Interviewer: A loop phenylalanine stands out on our target, a DUF3299 domain-containing protein from Gammaproteobacteria. How does the binder meet it?

Target: MIRIAHLSAMLIFFSLNSIVNAVASGYKATEEDFVRWENAWDSLIPPGTYDFVPKDFHFELLFNPTFQSQLDEAGKVIDPSLEGQSVEIAGFMVPIEVRGEKVSQFLLVPEAGQCIHVPPPPLNQTLLVDTTTAPTPLRDLYQPIIVSGRLSVGSQSFDIADSGYSLVASEITTLNLGEDMIPVVPGADGDR

Starting binder: PTEAEKVMKKIFKLVDIIVEDPDNEEAKEEFLRLLKEKAFDPEVSRNLRILKMGAHRLLRARAIEKREPLREVIAALEDILDEVDEDERRQ

Predicted structure:
């Protein structure tokens, strides 16, 4: 019920359990924005890619090696028809090339808090973002950002993940999640 | 079947219920209770990490429709496994 709001930007919201300092200086998202960004992540997956997943899904299936392999192979499926399309999408920065406090290349991923115990996103849910012409400030692992640009289709491999898509960023904006949507960092205000 | 396997069978059933019927508070309470009670058994925690990893893959793949209840399950697994990790560091 209340979790409609939490459709919420669904992926971002939970990934930001520790969202810190919802500062008003960034872009303040609406519910419609979160739906639009969710749809953007969904659009990177060709229709039918996950049809092998049973409608009567049981979570014990996640322990099945054949199913795990099917998920892995499905995660590599990309849509070449997206070449050249404009996208605006929200996610989290995973730096690849850093020069001082600026980032010229990073992976955009749909969820914060990639720790050593969680798998990287599938190839079709990872975007290589190139900011070489206008490097952007390094962001904290849990700071959501909005990236706009034209999509290129093509796989690249990195130590931490593979990407199936890339873009040259035309705009990168800090996403302000506001108090109502995500808990503020307890430390700064919790002292009070 | 081992005690850990019995626990994991119960956990699978509870997660199936929670994701299909996210308004089932009894299932959520039992899930959380079982995690608190059993997650510190090394065989259980190992399997909970596999479950968490698989649930993340499923979520990030967008392979199922009811993604929000899945995020709640993942969050609970992350919370309890963080406690297990903390406990292990103290040993």
């Amino acid at each position: 019920m209340i979790r409609i709001a939490h459709l919420s930007a669904m992926l971002i919201f939970f990934s930001l359990n520790s969202i810190v300092n919802a500062v008003a200086s960034g872009y303040k998202a609406t519910e419609e924005d979160f739906v639009r960004w969710e749809n953007a992540w969904d659009s990177l997956i060709p229709p039918g890619t996950y049809d092998f997943v049973p409608k009567d899904f049981h979570f014990e299936l996640l322990f099945n090696p054949t199913f795990q392999s099917q998920l892995d192979e499905a995660g590599k499926v990309i849509d070449p028809s997206l070449e050249g399309q404009s996208v605006e999408i929200a996610g989290f920065m995973v730096p690849i090339e850093v020069r001082g406090e600026k980032v010229s290349q990073f992976l955009l991923v749909p969820e914060a808090g990639q720790c050593i115990h969680v798998p990287p996103p599938p190839l079709n849910q990872t975007l290589l973002v190139d900011t070489t012409t206008a490097p952007t400030p390094l962001r904290d692992l849990y700071q959501p950002i909005i990236v706009s640009g034209r999509l290129s289709v093509g796989s690249q491999s990195f130590d931490i993940a593979d990407s199936g898509y890339s873009l040259v960023a035309s705009e990168i904006t800090t996403l302000n999640l506001g108090e109502d949507m995500i808990p503020v960092v307890p430390g700064a205000d919790g002292d009070r | 079947p081992t005690e850990a396997e019995k626990v994991m069978k119960k956990i699978f059933k509870l997660v199936d219920i929670i994701v299909e019927d996210p308004d089932n508070e009894e299932a959520k309470e039992e899930f959380l209770r079982l995690l608190k009670e059993k997650a510190f058994d090394p065989e259980v925690s190992r399997n909970l990490r596999i479950l968490k990893m698989g649930a993340h893959r499923l979520l990030r793949a967008r392979a199922i429709e009811k993604r929000e209840p899945l995020r709640e399950v993942i969050a609970a697994l992350e919370d309890i496994l963080d406690e297990v990790d903390e406990d292990e560091r103290r040993q």

Designer: That is Phe59, surrounded by the binder's Val15, Val19, Leu51, Leu58 and Leu70. Elsewhere, binder arginines pair with the target's acidic Glu38, Asp42 and Asp72. All structures and effects on binding here are computed, not measured.

Interviewer: What does methionine in place of Leu70 do on binder helix 4?

Designer: It ranks worse. Methionine still touches target Phe59, but the pose shifts and binder Leu58 loses that ring. Branched leucine may hold this cluster more steadily.

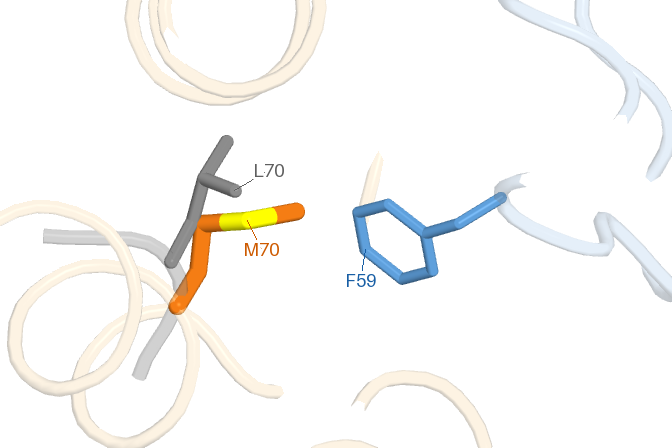
Methionine in place of Leu70 beside target Phe59, with the old side chain gray, the new orange and the target blue. Dashes in these pictures mark polar contacts in a single prediction; a bond that most other predictions lack is treated as absent in the text.

Interviewer: And tyrosine in place of Arg57, with lysine in place of Arg67?

Designer: The calculation disfavors them. On helix 3, tyrosine trades a salt bridge to target Asp72 for contact with Leu71 and Pro122. On helix 4, lysine loses the bridge to target Asp42. Either loss could matter.

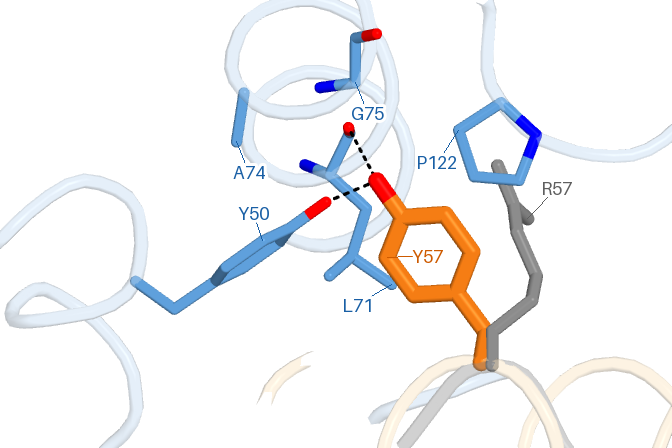
Tyrosine in place of Arg57 near target Leu71 and Pro122, with the old binder overlaid on the new pose.

Interviewer: What about leucine in place of Ile50 and arginine in place of Met53?

Designer: This helix 3 pair is predicted to be neutral, so we keep the starting design. Leucine preserves contact with target Phe63, while arginine gives up Pro119. New contacts elsewhere may compensate.

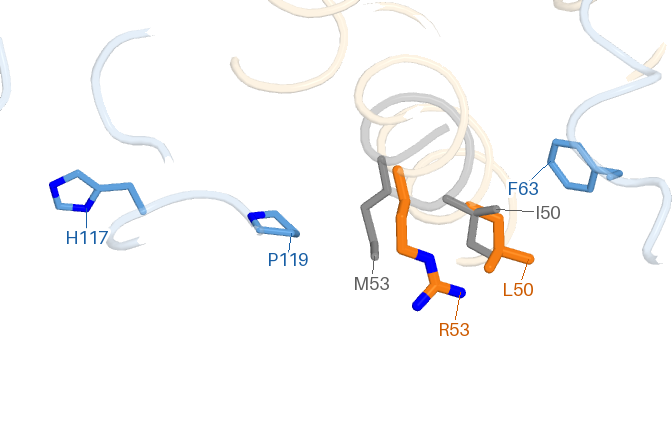
Leucine in place of Ile50 and arginine in place of Met53, with target Phe63, His117 and Pro119.

Interviewer: Tyrosine in place of Leu51, and lysine in place of Ile64?

Designer: That ranks better and becomes the running best. Tyrosine, on helix 3, keeps target Phe59 and exchanges Phe63 for Leu62. On helix 4, where isoleucine only grazed the target, lysine hydrogen-bonds to Asn39 and forms a salt bridge with Asp42.

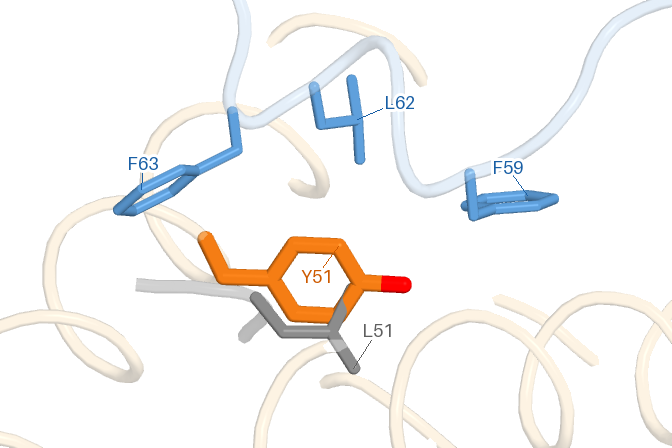
Tyrosine in place of Leu51, with target Phe59, Leu62 and Phe63.

Interviewer: What happens with leucine back in place of Tyr51?

Designer: It is predicted to bind more tightly still, and carries forward. Leucine regains target Phe63 instead of Leu62. Lys64 is now the only difference from the start, so it earns the credit for the earlier gain, probably through its polar contacts.

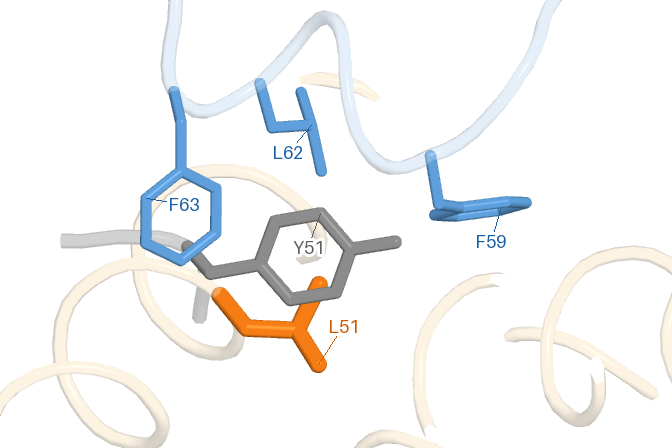
Leucine in place of Tyr51, with target Phe59, Leu62 and Phe63.

Interviewer: Leucine in place of Arg67, with alanine in place of Asp79?

Designer: These helix 4 mutations rank far worse. Leucine cannot keep arginine's salt bridges to target Glu38 and Asp42. Position 79 has no stable target contact either way, so I suspect the lost arginine, though this round doesn't isolate it.

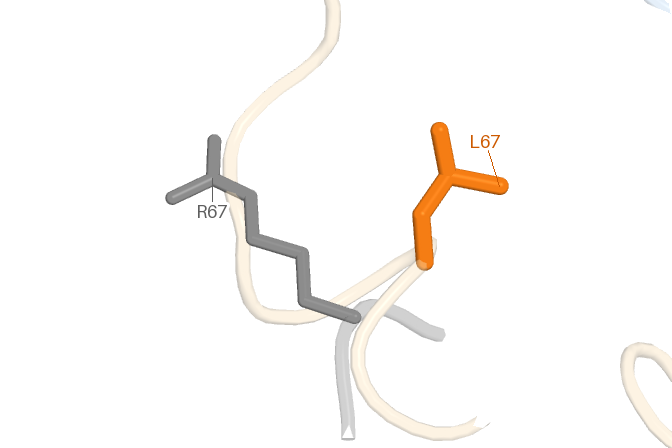
Leucine in place of Arg67, with the old binder overlaid on the new pose and no target residue near enough to draw.

Interviewer: How about leucine in place of Ala55 and arginine in place of Glu68?

Designer: The ranking hardly moves, and neither stays. On helix 3, leucine reaches target Phe59 and Leu62, while arginine on helix 4 merely brushes Pro183. Binder Lys9 loses its bridge to target Glu60, perhaps offsetting the added packing.

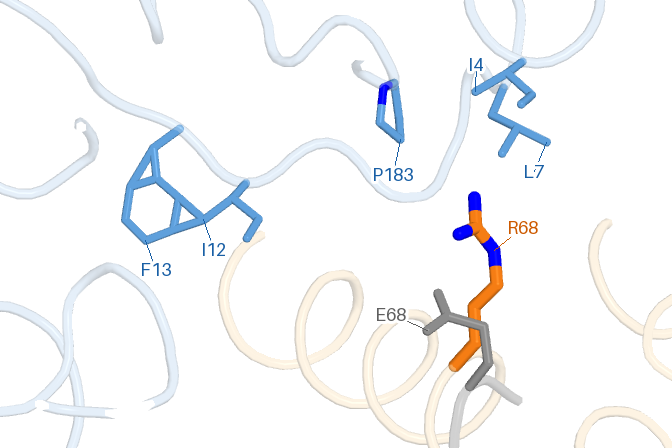
Arginine in place of Glu68, with target Ile4, Leu7, Ile12, Phe13 and Pro183.

Interviewer: Lysine in place of Arg46, and glycine in place of Ala61?

Designer: They are predicted to be neutral and are dropped. Both lie on helix 3. Neither residue at 46 engages the target steadily, and glycine, lacking alanine's methyl group, only skims target Tyr50.

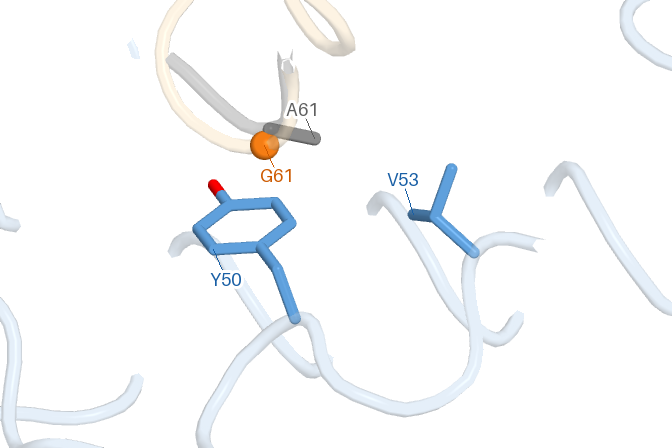
Glycine in place of Ala61, with target Tyr50 and Val53.

Interviewer: What of glutamate in place of Met53 and lysine in place of His56?

Designer: Together they are predicted to strengthen binding, giving a new running best. On helix 3, Glu53 touches target Val118 as well as Pro119, and position 56 moves from Val118 to Pro119. Binder Lys52 gains a hydrogen bond to the Val118 backbone. The helix may sit better against this loop, but neither mutation can be credited alone.

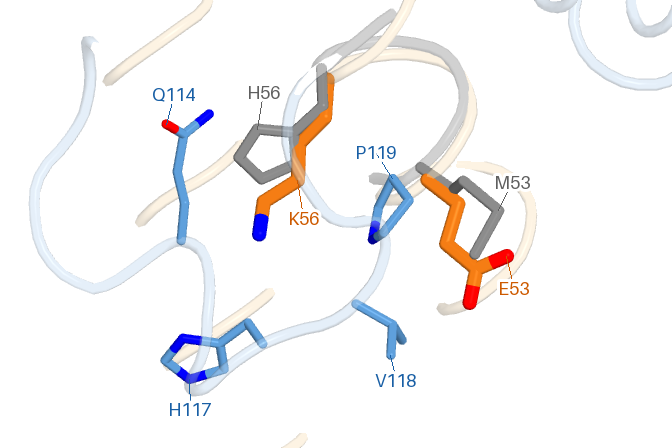
Lysine in place of His56 and glutamate in place of Met53, with target Gln114, His117, Val118 and Pro119.

Interviewer: Isoleucine in place of Arg57, with leucine in place of Glu68?

Designer: The calculation strongly disfavors that. Isoleucine keeps target Leu71 but loses Pro119 and the Asp72 salt bridge, while position 68 stays peripheral. Both replacements of Arg57 remove that bridge, suggesting it matters, although each comes with another mutation.

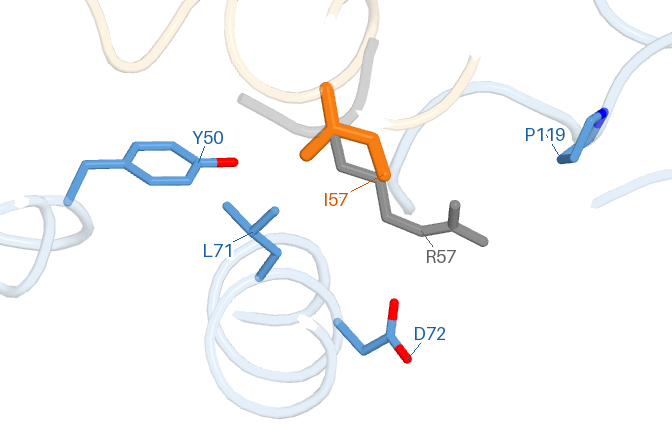
Isoleucine in place of Arg57, with target Tyr50, Leu71, Asp72 and Pro119.

Interviewer: And lysine in place of Ala55, plus valine in place of Leu59?

Designer: This helix 3 variant is predicted to bind much more weakly. Lysine brings a charged side chain against the target's nonpolar Phe59, and the shorter valine loses target Glu111. Either could be costly.

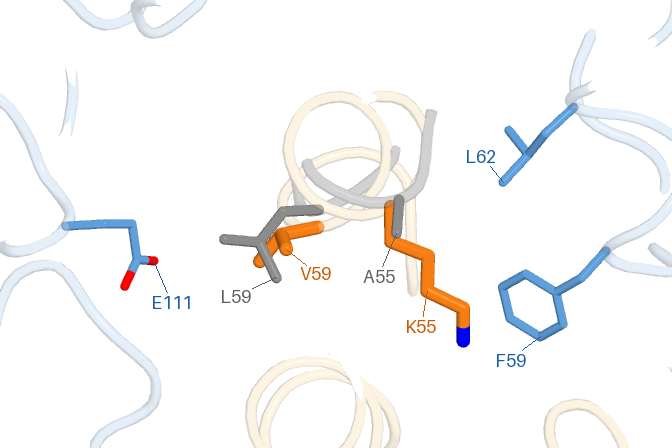
Lysine in place of Ala55 and valine in place of Leu59, with target Phe59, Leu62 and Glu111.

Interviewer: Isoleucine in place of Lys9, and phenylalanine in place of Leu51?

Designer: They rank about level with the running best, which stands. Helix 1 loses its salt bridge to target Glu60, while phenylalanine adds target Leu62 to Phe59 and Phe63. The effects may cancel, or both may be small.

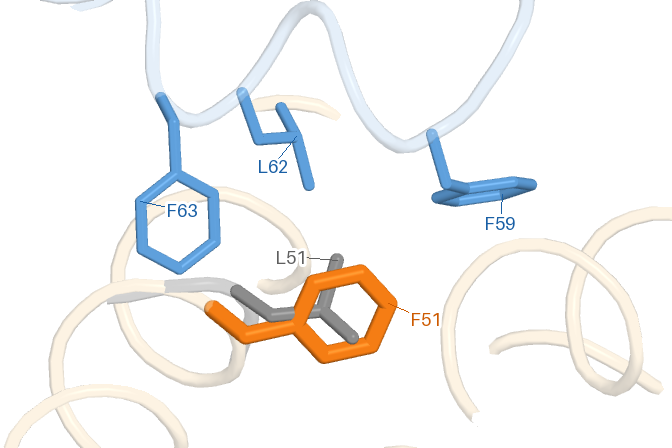
Phenylalanine in place of Leu51, with target Phe59, Leu62 and Phe63.

Interviewer: What about glutamate in place of both Asp16 and Asp82?

Designer: Predicted binding is essentially unchanged, so neither is kept. On helix 1, position 16 loses hydrogen bonds to target His58 and the Phe59 backbone, and approaches the like-charged Asp56. On helix 4, position 82 loses its bond to target His117. The contacts don't explain this tolerance.

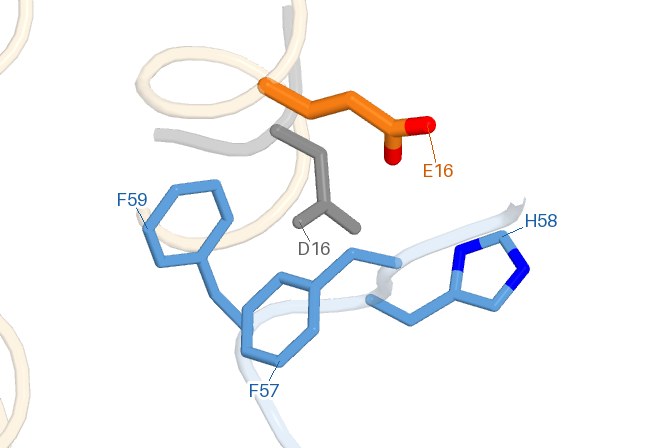
Glutamate in place of Asp16, with target Phe57, His58 and Phe59.

Interviewer: Methionine in place of Arg62, with asparagine in place of Asp82?

Designer: Also neutral in the calculation, and not adopted. Arg62, in a binder loop, by now rests against target Phe57 with no salt bridge to lose, and methionine just grazes Phe59. Asparagine drops the bond to target His117.

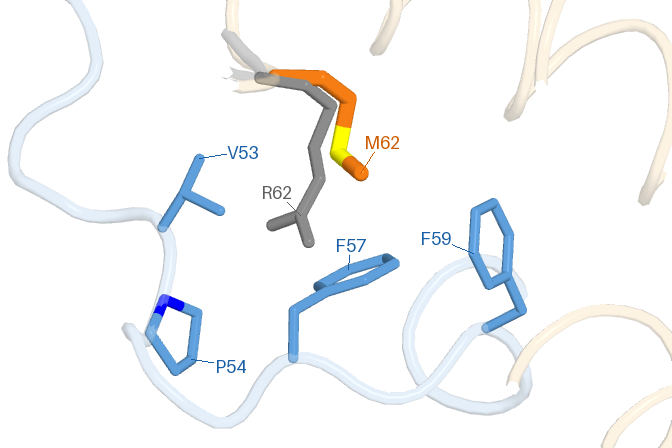
Methionine in place of Arg62, with target Val53, Pro54, Phe57 and Phe59.

Interviewer: Histidine in place of Arg60, and asparagine in place of Arg71?

Designer: That is predicted to be highly deleterious. Arg60, on helix 3, pairs with target Glu38, Asp42 and Glu111, and Arg71, on helix 4, with Glu38 and Glu111. Histidine hydrogen-bonds to target Asp42 and Gln125, but asparagine scarcely reaches the target. Those salt bridges all vanish, probably leaving the acidic patch poorly matched.

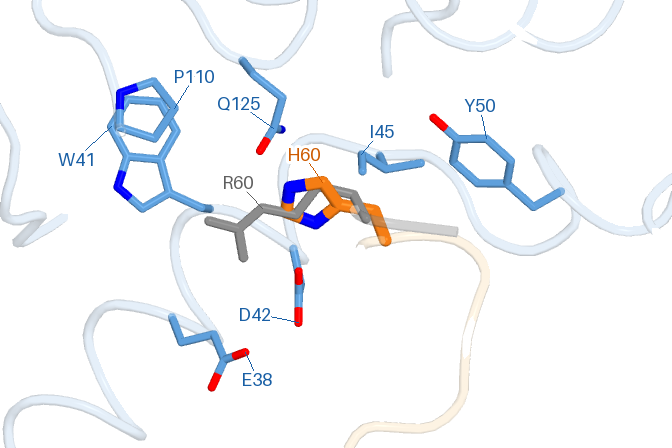
Histidine in place of Arg60, with target Glu38, Trp41, Asp42, Ile45 and Gln125.

Interviewer: Which design comes out best overall?

Designer: The one carrying Glu53, Lys56 and Lys64. It ranks far better than the start, with a confidently predicted interface.

Its sequence: PTEAEKVMKKIFKLVDIIVEDPDNEEAKEEFLRLLKEKAFDPEVSRNLRILKEGAKRLLRARAKEKREPLREVIAALEDILDEVDEDERRQ

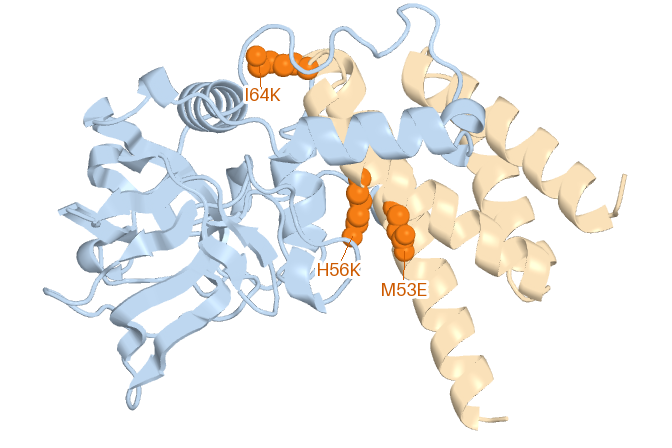
The final complex, with the target pale blue, the binder pale orange and side chains that differ from the start as orange spheres.

Interviewer: So what does this target want from a binder?

Designer: The predictions favor long, positive side chains facing its acids: binder Arg60, Lys64, Arg67 and Arg71 around Glu38, Asp42 and Glu111, and Arg57 at Asp72. Of these, only Lys64 has its contribution isolated.

They also favor nonpolar cover for target Phe59 and Phe63, with leucine preferred over tyrosine at binder position 51 and over methionine at 70. Binder Glu53 and Lys56 together suit the target's Val118 and Pro119. Avoid stripping away the salt-bridging arginines, or combining lysine at binder position 55 with valine at 59.